Side-chain swaps in a nanobody modelled against ribosomal protein uL24

The target, bacterial large ribosomal subunit protein uL24, has the sequence: MRLKRGDQVQVLAGEDRGKGPAEILRVLHETGHVIVKGVNMQTKHVRRSQEDPKGGVREQEGKVHASNVLMWSDKLKRGVRLRYEVRDGKKVRVGTCGTVFD

The starting nanobody has the sequence: QVQLVESGGGSVQAGGSLRLSCAASGYTSSIRAMGWFRQAPGKEREGVAALSVYSGRTYYADSVKGRFTVSLDNAKNTVYLQMNSLKPEDTALYYCAAAVVSDVIILSVKSYDYWGQGTQVTVSA

Modelled complex:
């Protein structure tokens, strides 16, 4: 996967379509998903437990398939596609905007 | 590095209304939720009402549903608590709080990282 934790992205689909820049909090490599800050917000009822004696309502980000986000380009103020380039013997990520994202 | 300043507390007779304000400053872009908590003498601090900044949802303790309304003015980074039909059991020190952590249990004291000084609300019979 070309995306990494800490990347800023634009959301392309769903209720959050158009949100950006938004930070990737986690990459789920095995399923091709990401967790994006403030995106796909879910609510879950939390039962009473030793950690939470009163229970309550939890809010957290759900997963987003990586195909539904693009790397944010500050230059273009929108999402851009990435490609790999080799520079100085290292694989780097380069946007269609020309920005190196490593 | 969030600072919270409450205002609007005071004394009122039962059945009356008050509106609390909480102005946030500092790194406010990281705030995920803002809420109101209260503590009566000899009791635990408890969640009253909160708003998720990311989802826009509002949440209320059962004891205040239908009487209290929480709202946010994004332009002023200010959260409000409109308290109607006040009862003597609403008497408490009211705190504004902000959460920046990734997982927020909305009305849980443990989820909130920044706290104001508190503003007293006193409701007489």

Numbering runs sequentially along each chain, without an antibody scheme. The site centres on the target strand from Gly56 to Glu61, with Lys37, Gly38, Met41 and the Glu51 loop nearby. The nanobody's CDR3 pairs with this strand through backbone hydrogen bonds, while CDR2 hydrogen-bonds to the target's Glu59. All structures and outcomes here are computed predictions about the interface, not measurements. Each round makes swaps in the template, the best design so far.

The first round puts asparagine in place of Ser52 in CDR2 and threonine in place of Ile105 in CDR3, giving a far poorer predicted binder. The serine hydrogen-bonded to the target's Glu59, and the isoleucine lay against its Gly56 and Arg58. The variant has no reliable placement, so the damage cannot be traced to either swap.

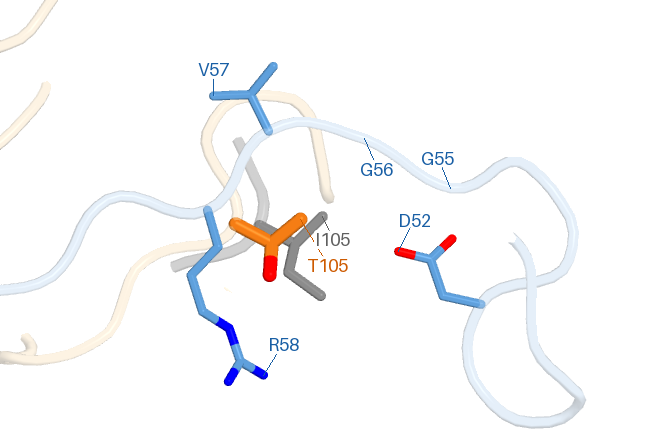
Threonine (orange) in place of Ile105 (gray), with target residues including Gly56 and Arg58 in blue. Here and below, any dashes link polar atoms that lie close in one sampled model; the text counts only contacts that most of the models share.

Tryptophan in place of Tyr54 in CDR2 is predicted to be harmful. The tyrosine rested on the target's Lys37, Gly38 and Met41, whereas the new complex is too uncertain to read. The larger ring may fit this patch badly.

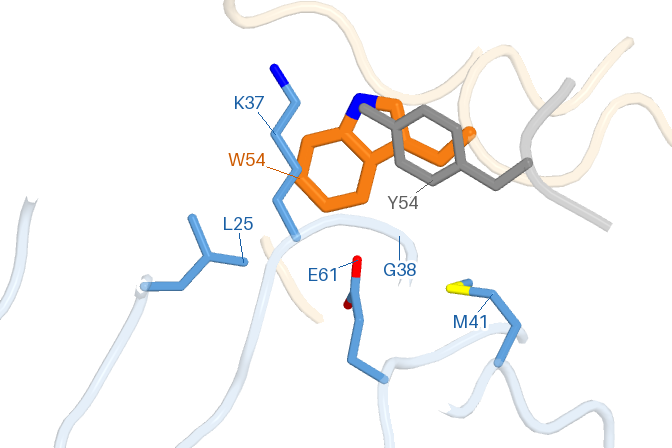
Tryptophan in place of Tyr54, near the target's Lys37, Gly38 and Met41.

With serine in place of both Tyr54 and CDR3's Val104, the nanobody is much less likely to bind, by the model. No dependable pose emerges. Val104 bonded to the target's Glu59 through its backbone, which serine could also do, so lost packing at 54 or a weaker strand preference at 104 may be responsible.

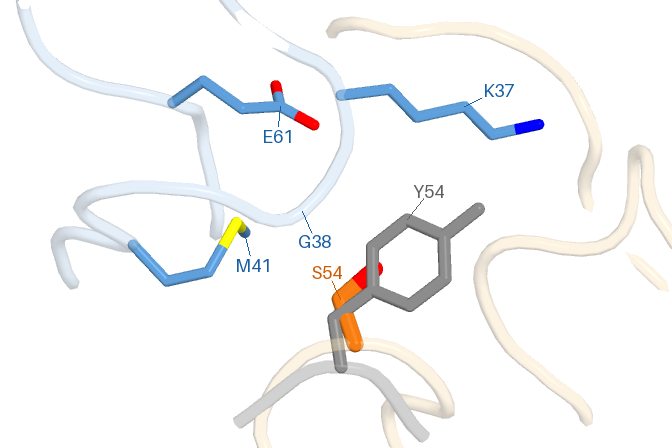
Serine in place of Tyr54, near the target's Lys37, Gly38 and Met41.

The next round combines valine in place of Tyr54, lysine in place of Ser55 in CDR2 and glutamate in place of Ile105, and is predicted to be very harmful. It removes the ring, a hydroxyl bonded to the target's Glu59 and a nonpolar neighbour of its Arg58. The new charges look complementary to those two residues, but the model finds no convincing arrangement. The starting design remains the template.

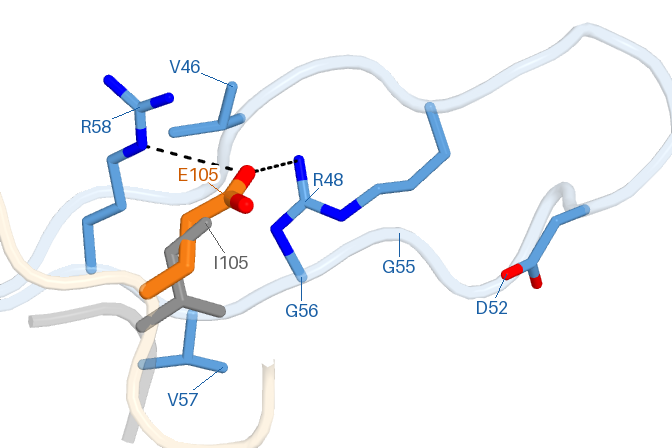
Glutamate in place of Ile105, near the target's Val46, Gly56 and Arg58.

Aspartate in place of Ser30 and tyrosine in place of Arg32, both in CDR1, make a far better predicted binder, which becomes the template. Ser30 only grazed the target's Lys37, whereas aspartate forms a salt bridge with it. Tyr32 trades the arginine's salt bridge to the target's Glu61 for a hydrogen bond, and lies against Lys37, Met41 and Glu61, while the binder's Tyr54 leaves Lys37. A ring with a polar tip plausibly suits this mixed surface, though the swaps share the credit.

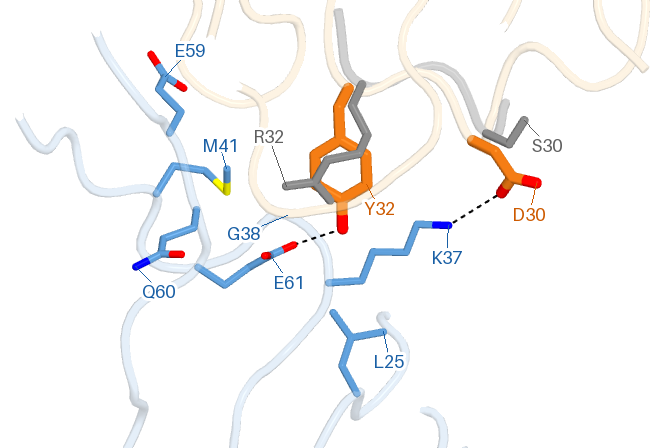
Tyrosine in place of Arg32 and aspartate in place of Ser30, near the target's Lys37, Met41 and Glu61.

Phenylalanine in place of Tyr32, isoleucine in place of Arg57 in CDR2 and glycine in place of Asp103 in CDR3 are together predicted to be harmful. Phenylalanine still packs but cannot hydrogen-bond to the target's Glu61. Position 57 loses a salt bridge to the target's Glu59, and 103 loses one to its Arg58. Glycine gains a backbone bond to Glu59, apparently too little compensation.

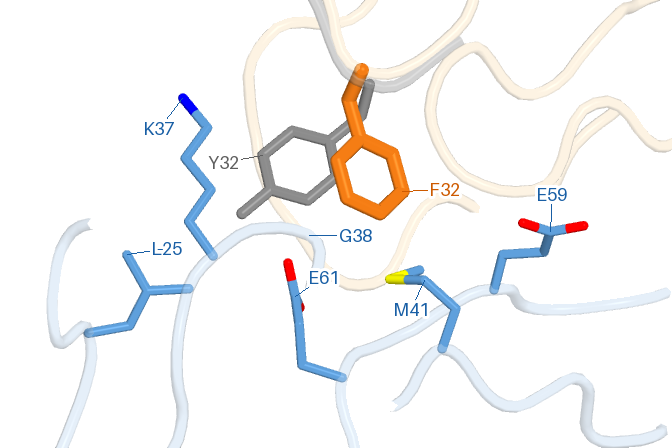
Phenylalanine in place of Tyr32, near the target's Met41, Glu59 and Glu61.

Histidine in place of Lys110 in CDR3 is predicted to be harmless, but the template keeps lysine. The hydrogen bond to the backbone of the target's Glu51 fades to a glancing contact, suggesting that it contributes little.

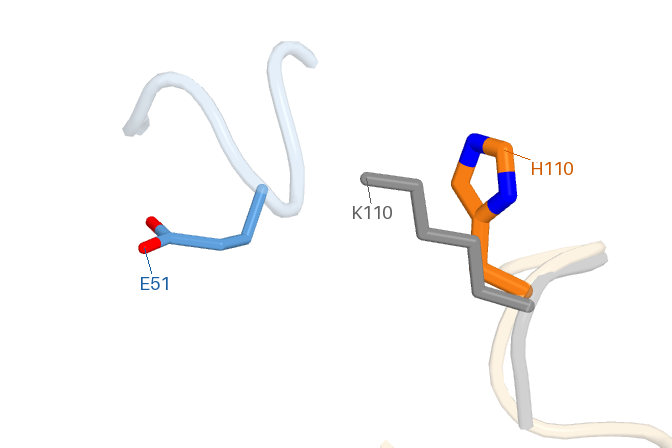
Histidine in place of Lys110, beside the target's Glu51.

A far poorer predicted binder results from asparagine in place of Tyr32 and leucine in place of Arg57. These remove the ring on the target's Lys37 and Met41 and the charge paired with its Glu59. Without a trustworthy pose, their effects cannot be separated.

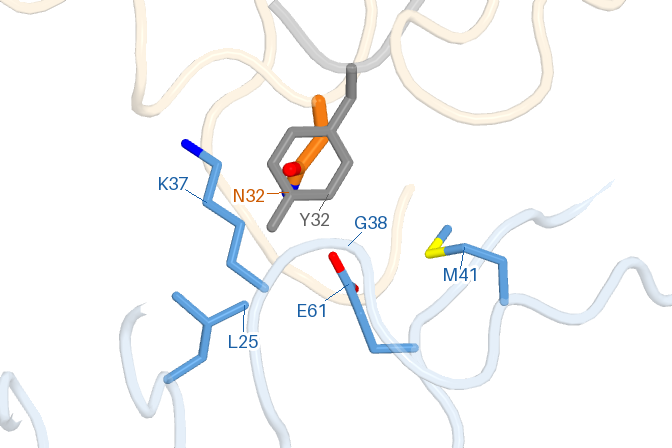
Asparagine in place of Tyr32, near the target's Lys37, Met41 and Glu61.

Tyrosine in place of Asp30, with aspartate in place of Ser102 and threonine in place of Asp103 in CDR3, leaves the nanobody much less likely to bind, by the model. The salt bridges to the target's Lys37 and Arg58 disappear, as does the serine's hydrogen bond to its Glu61. Asp102 also brings negative charge near the target's Glu59 and Glu61, where repulsion is plausible.

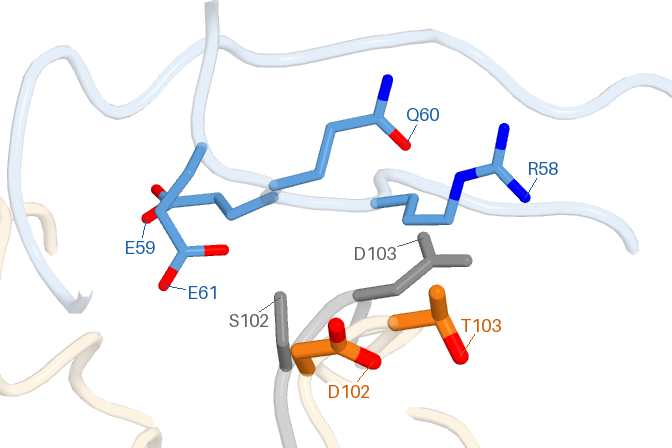
Threonine in place of Asp103 and aspartate in place of Ser102, beside the target strand from Arg58 to Glu61.

Methionine in place of Tyr54 gives a poorer predicted binder. It keeps the packing on the target's Gly38 and Met41 and adds Lys37, but the binder's Tyr32 loses Met41. The contacts do not clearly explain the decline, though a flexible chain may support this patch less well than tyrosine.

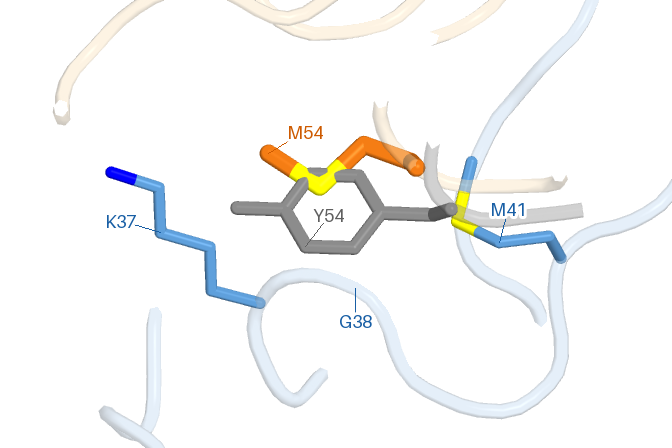
Methionine in place of Tyr54, near the target's Lys37, Gly38 and Met41.

Serine in place of Tyr32, alanine in place of Ser52 and glutamate in place of Asp103 are jointly predicted to be harmless, and the template stays. Ser32 makes no lasting contact, Ala52 rests on the target's Glu59 without a hydrogen bond, and the salt bridges to its Lys37 and Arg58 are lost. Lys37 instead gains backbone hydrogen bonds involving the binder's Asp30 and Val100, and packing from Tyr54. This rearrangement may offset the losses, so Tyr32 is not indispensable.

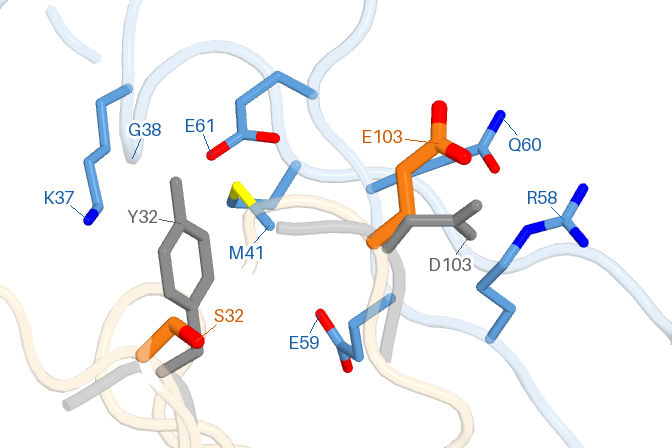
Glutamate in place of Asp103 and serine in place of Tyr32, near the target's Lys37, Arg58 and Gln60.

With alanine in place of Asp30 and valine in place of CDR3's Ile106, the design is about as likely to bind, by the model, and is not adopted. Valine keeps the backbone bond to the target's Val57 and packs there instead of on Glu59. The salt bridge to Lys37 seems expendable, although a new backbone bond from the binder's Asp103 to Glu59 may mask its loss.

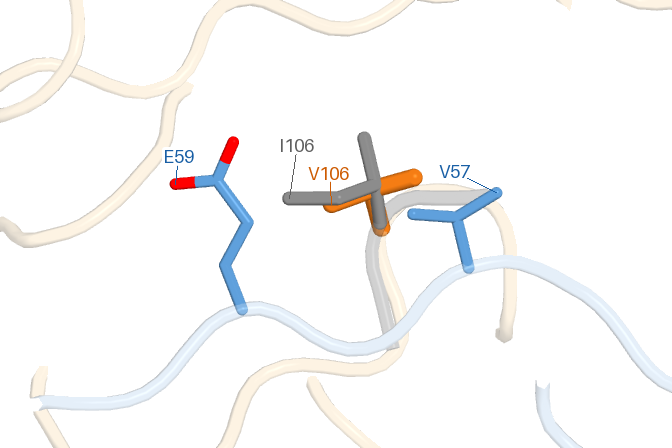
Valine in place of Ile106, beside the target's Val57 and Glu59.

Arginine in place of Asp103 is predicted to be helpful and enters the template. It replaces the salt bridge to the target's Arg58 with a close approach of like charges. Yet it keeps packing on Arg58 and Gln60, and adds a hydrogen bond to Gln60 and a backbone bond to Glu59. A long side chain that donates hydrogen bonds appears to outweigh the charge mismatch.

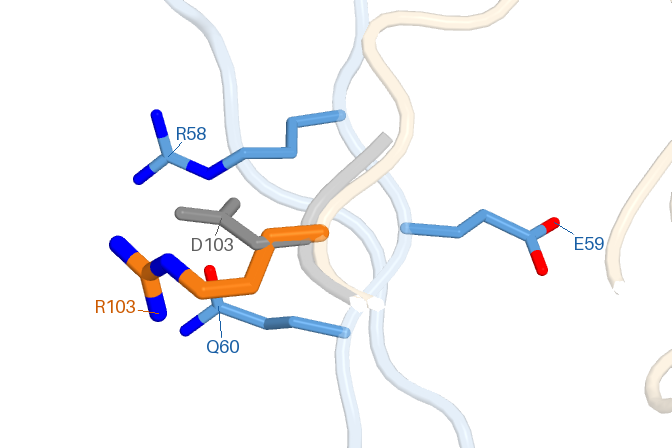
Arginine in place of Asp103, beside the target's Arg58, Glu59 and Gln60.

Asparagine in place of both Asp30 and Tyr32, with phenylalanine in place of Tyr54, is predicted to be very harmful. Phenylalanine still covers the target's Gly38 and Met41, but both asparagines merely brush Lys37, and the binder's Arg103 loses its backbone bond to Glu59. CDR1's lost contacts may matter because little replaces them here.

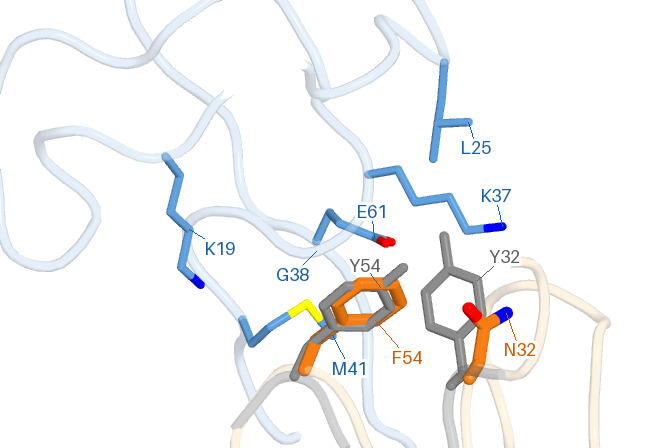
Phenylalanine in place of Tyr54 and asparagine in place of Tyr32, near the target's Lys37, Met41 and Glu61.

Valine in place of Ile105 yields an equivalent predicted binder and is not carried forward. The shorter side chain loses the target's Val46 but stays against Arg58, which appears sufficient.

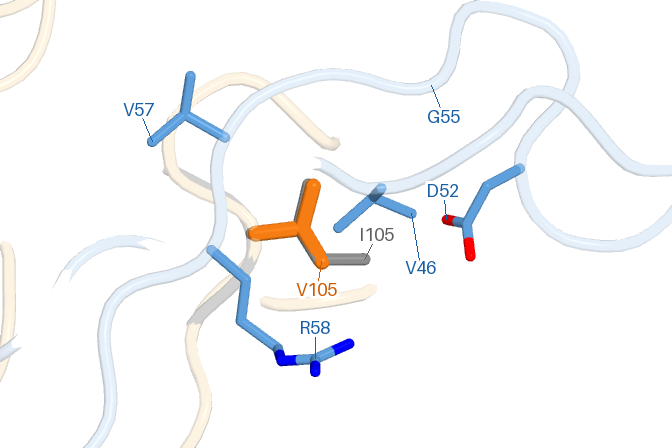
Valine in place of Ile105, near the target's Val46 and Arg58.

Threonine in place of Ser55, asparagine in place of Ser102 and leucine in place of Ile106 make the nanobody more likely to bind, by the model, and all join the template. Each keeps its predecessor's hydrogen bond, to the target's Glu59, Glu61 and Val57 respectively. Each also adds packing: Thr55 on Met41 and Glu59, Asn102 on Leu25, and Leu106 on Arg58. Together these seem to outweigh the binder's Tyr54 leaving Met41 and its Arg57 leaving Thr43 and Glu59.

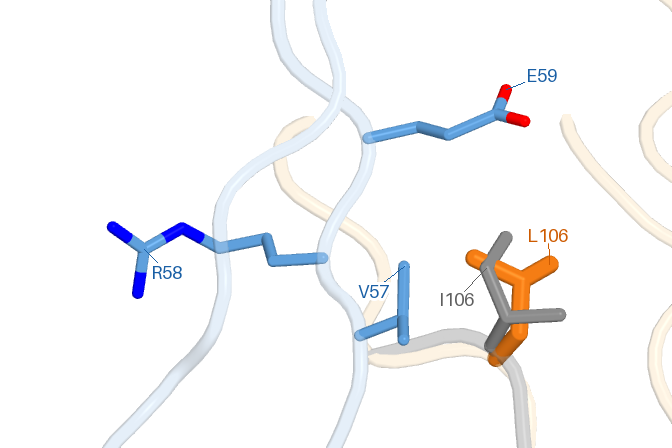
Leucine in place of Ile106, beside the target's Val57, Arg58 and Glu59.

Asparagine in place of Asp30 and isoleucine in place of Thr55 produce a poorer predicted binder. Asn30 packs on the target's Lys37, which the aspartate hardly reaches in this template. Isoleucine keeps threonine's packing but cannot hydrogen-bond to the target's Glu59, and the binder's Leu106 loses Arg58. The missing hydroxyl is a plausible cause, though it is not tested alone.

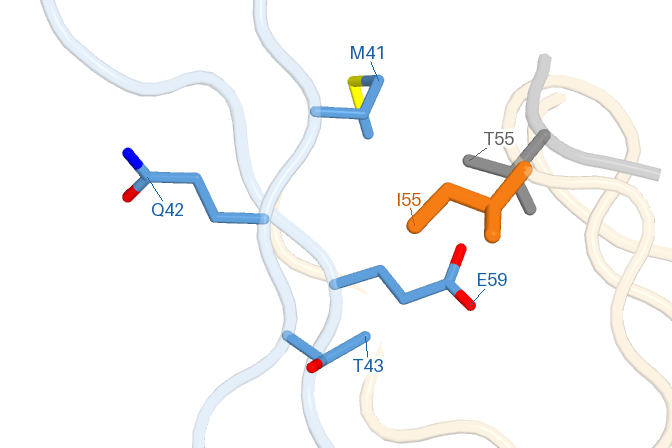
Isoleucine in place of Thr55, near the target's Met41 and Glu59.

The best design overall carries Asp30, Tyr32, Thr55, Asn102, Arg103 and Leu106. It is a far better predicted binder than the start, with a confidently modelled interface, and its sequence is: QVQLVESGGGSVQAGGSLRLSCAASGYTSDIYAMGWFRQAPGKEREGVAALSVYTGRTYYADSVKGRFTVSLDNAKNTVYLQMNSLKPEDTALYYCAAAVVNRVILLSVKSYDYWGQGTQVTVSA

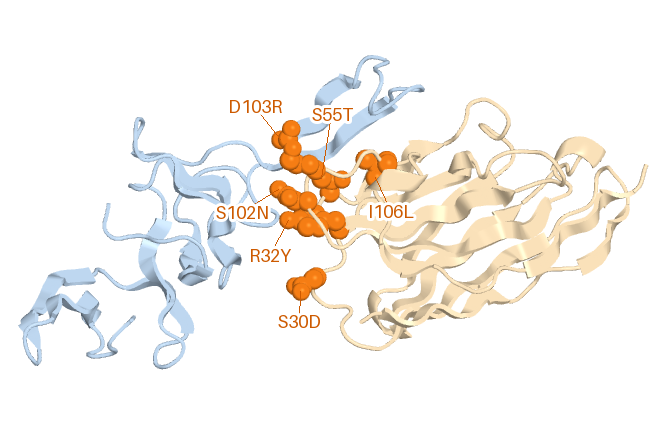
The final complex, with the target pale blue, the binder pale orange and side chains that differ from the start as orange spheres.

The predictions favor a binder that pairs its backbone at 104 and 106 with the target's Glu59 and Val57, and lays nonpolar side chains at 105 and 106 against Arg58. They favor hydroxyls around Glu59, from Ser52, Thr55 and Tyr59, although the one at 52 can be spared in some combinations. Neutral hydrogen-bonding partners at 32 and 102 suit the target's Glu61, arginine at 103 suits its Gln60, and tyrosine at 54 suits the patch around Gly38. Charge at 30 and 110 seems to matter less. The clearest swaps to avoid are tryptophan and methionine at 54. Asparagine at 32, aspartate at 102, polar residues at 105 and loss of the hydroxyl at 55 are also suspect, though each is seen only alongside other swaps.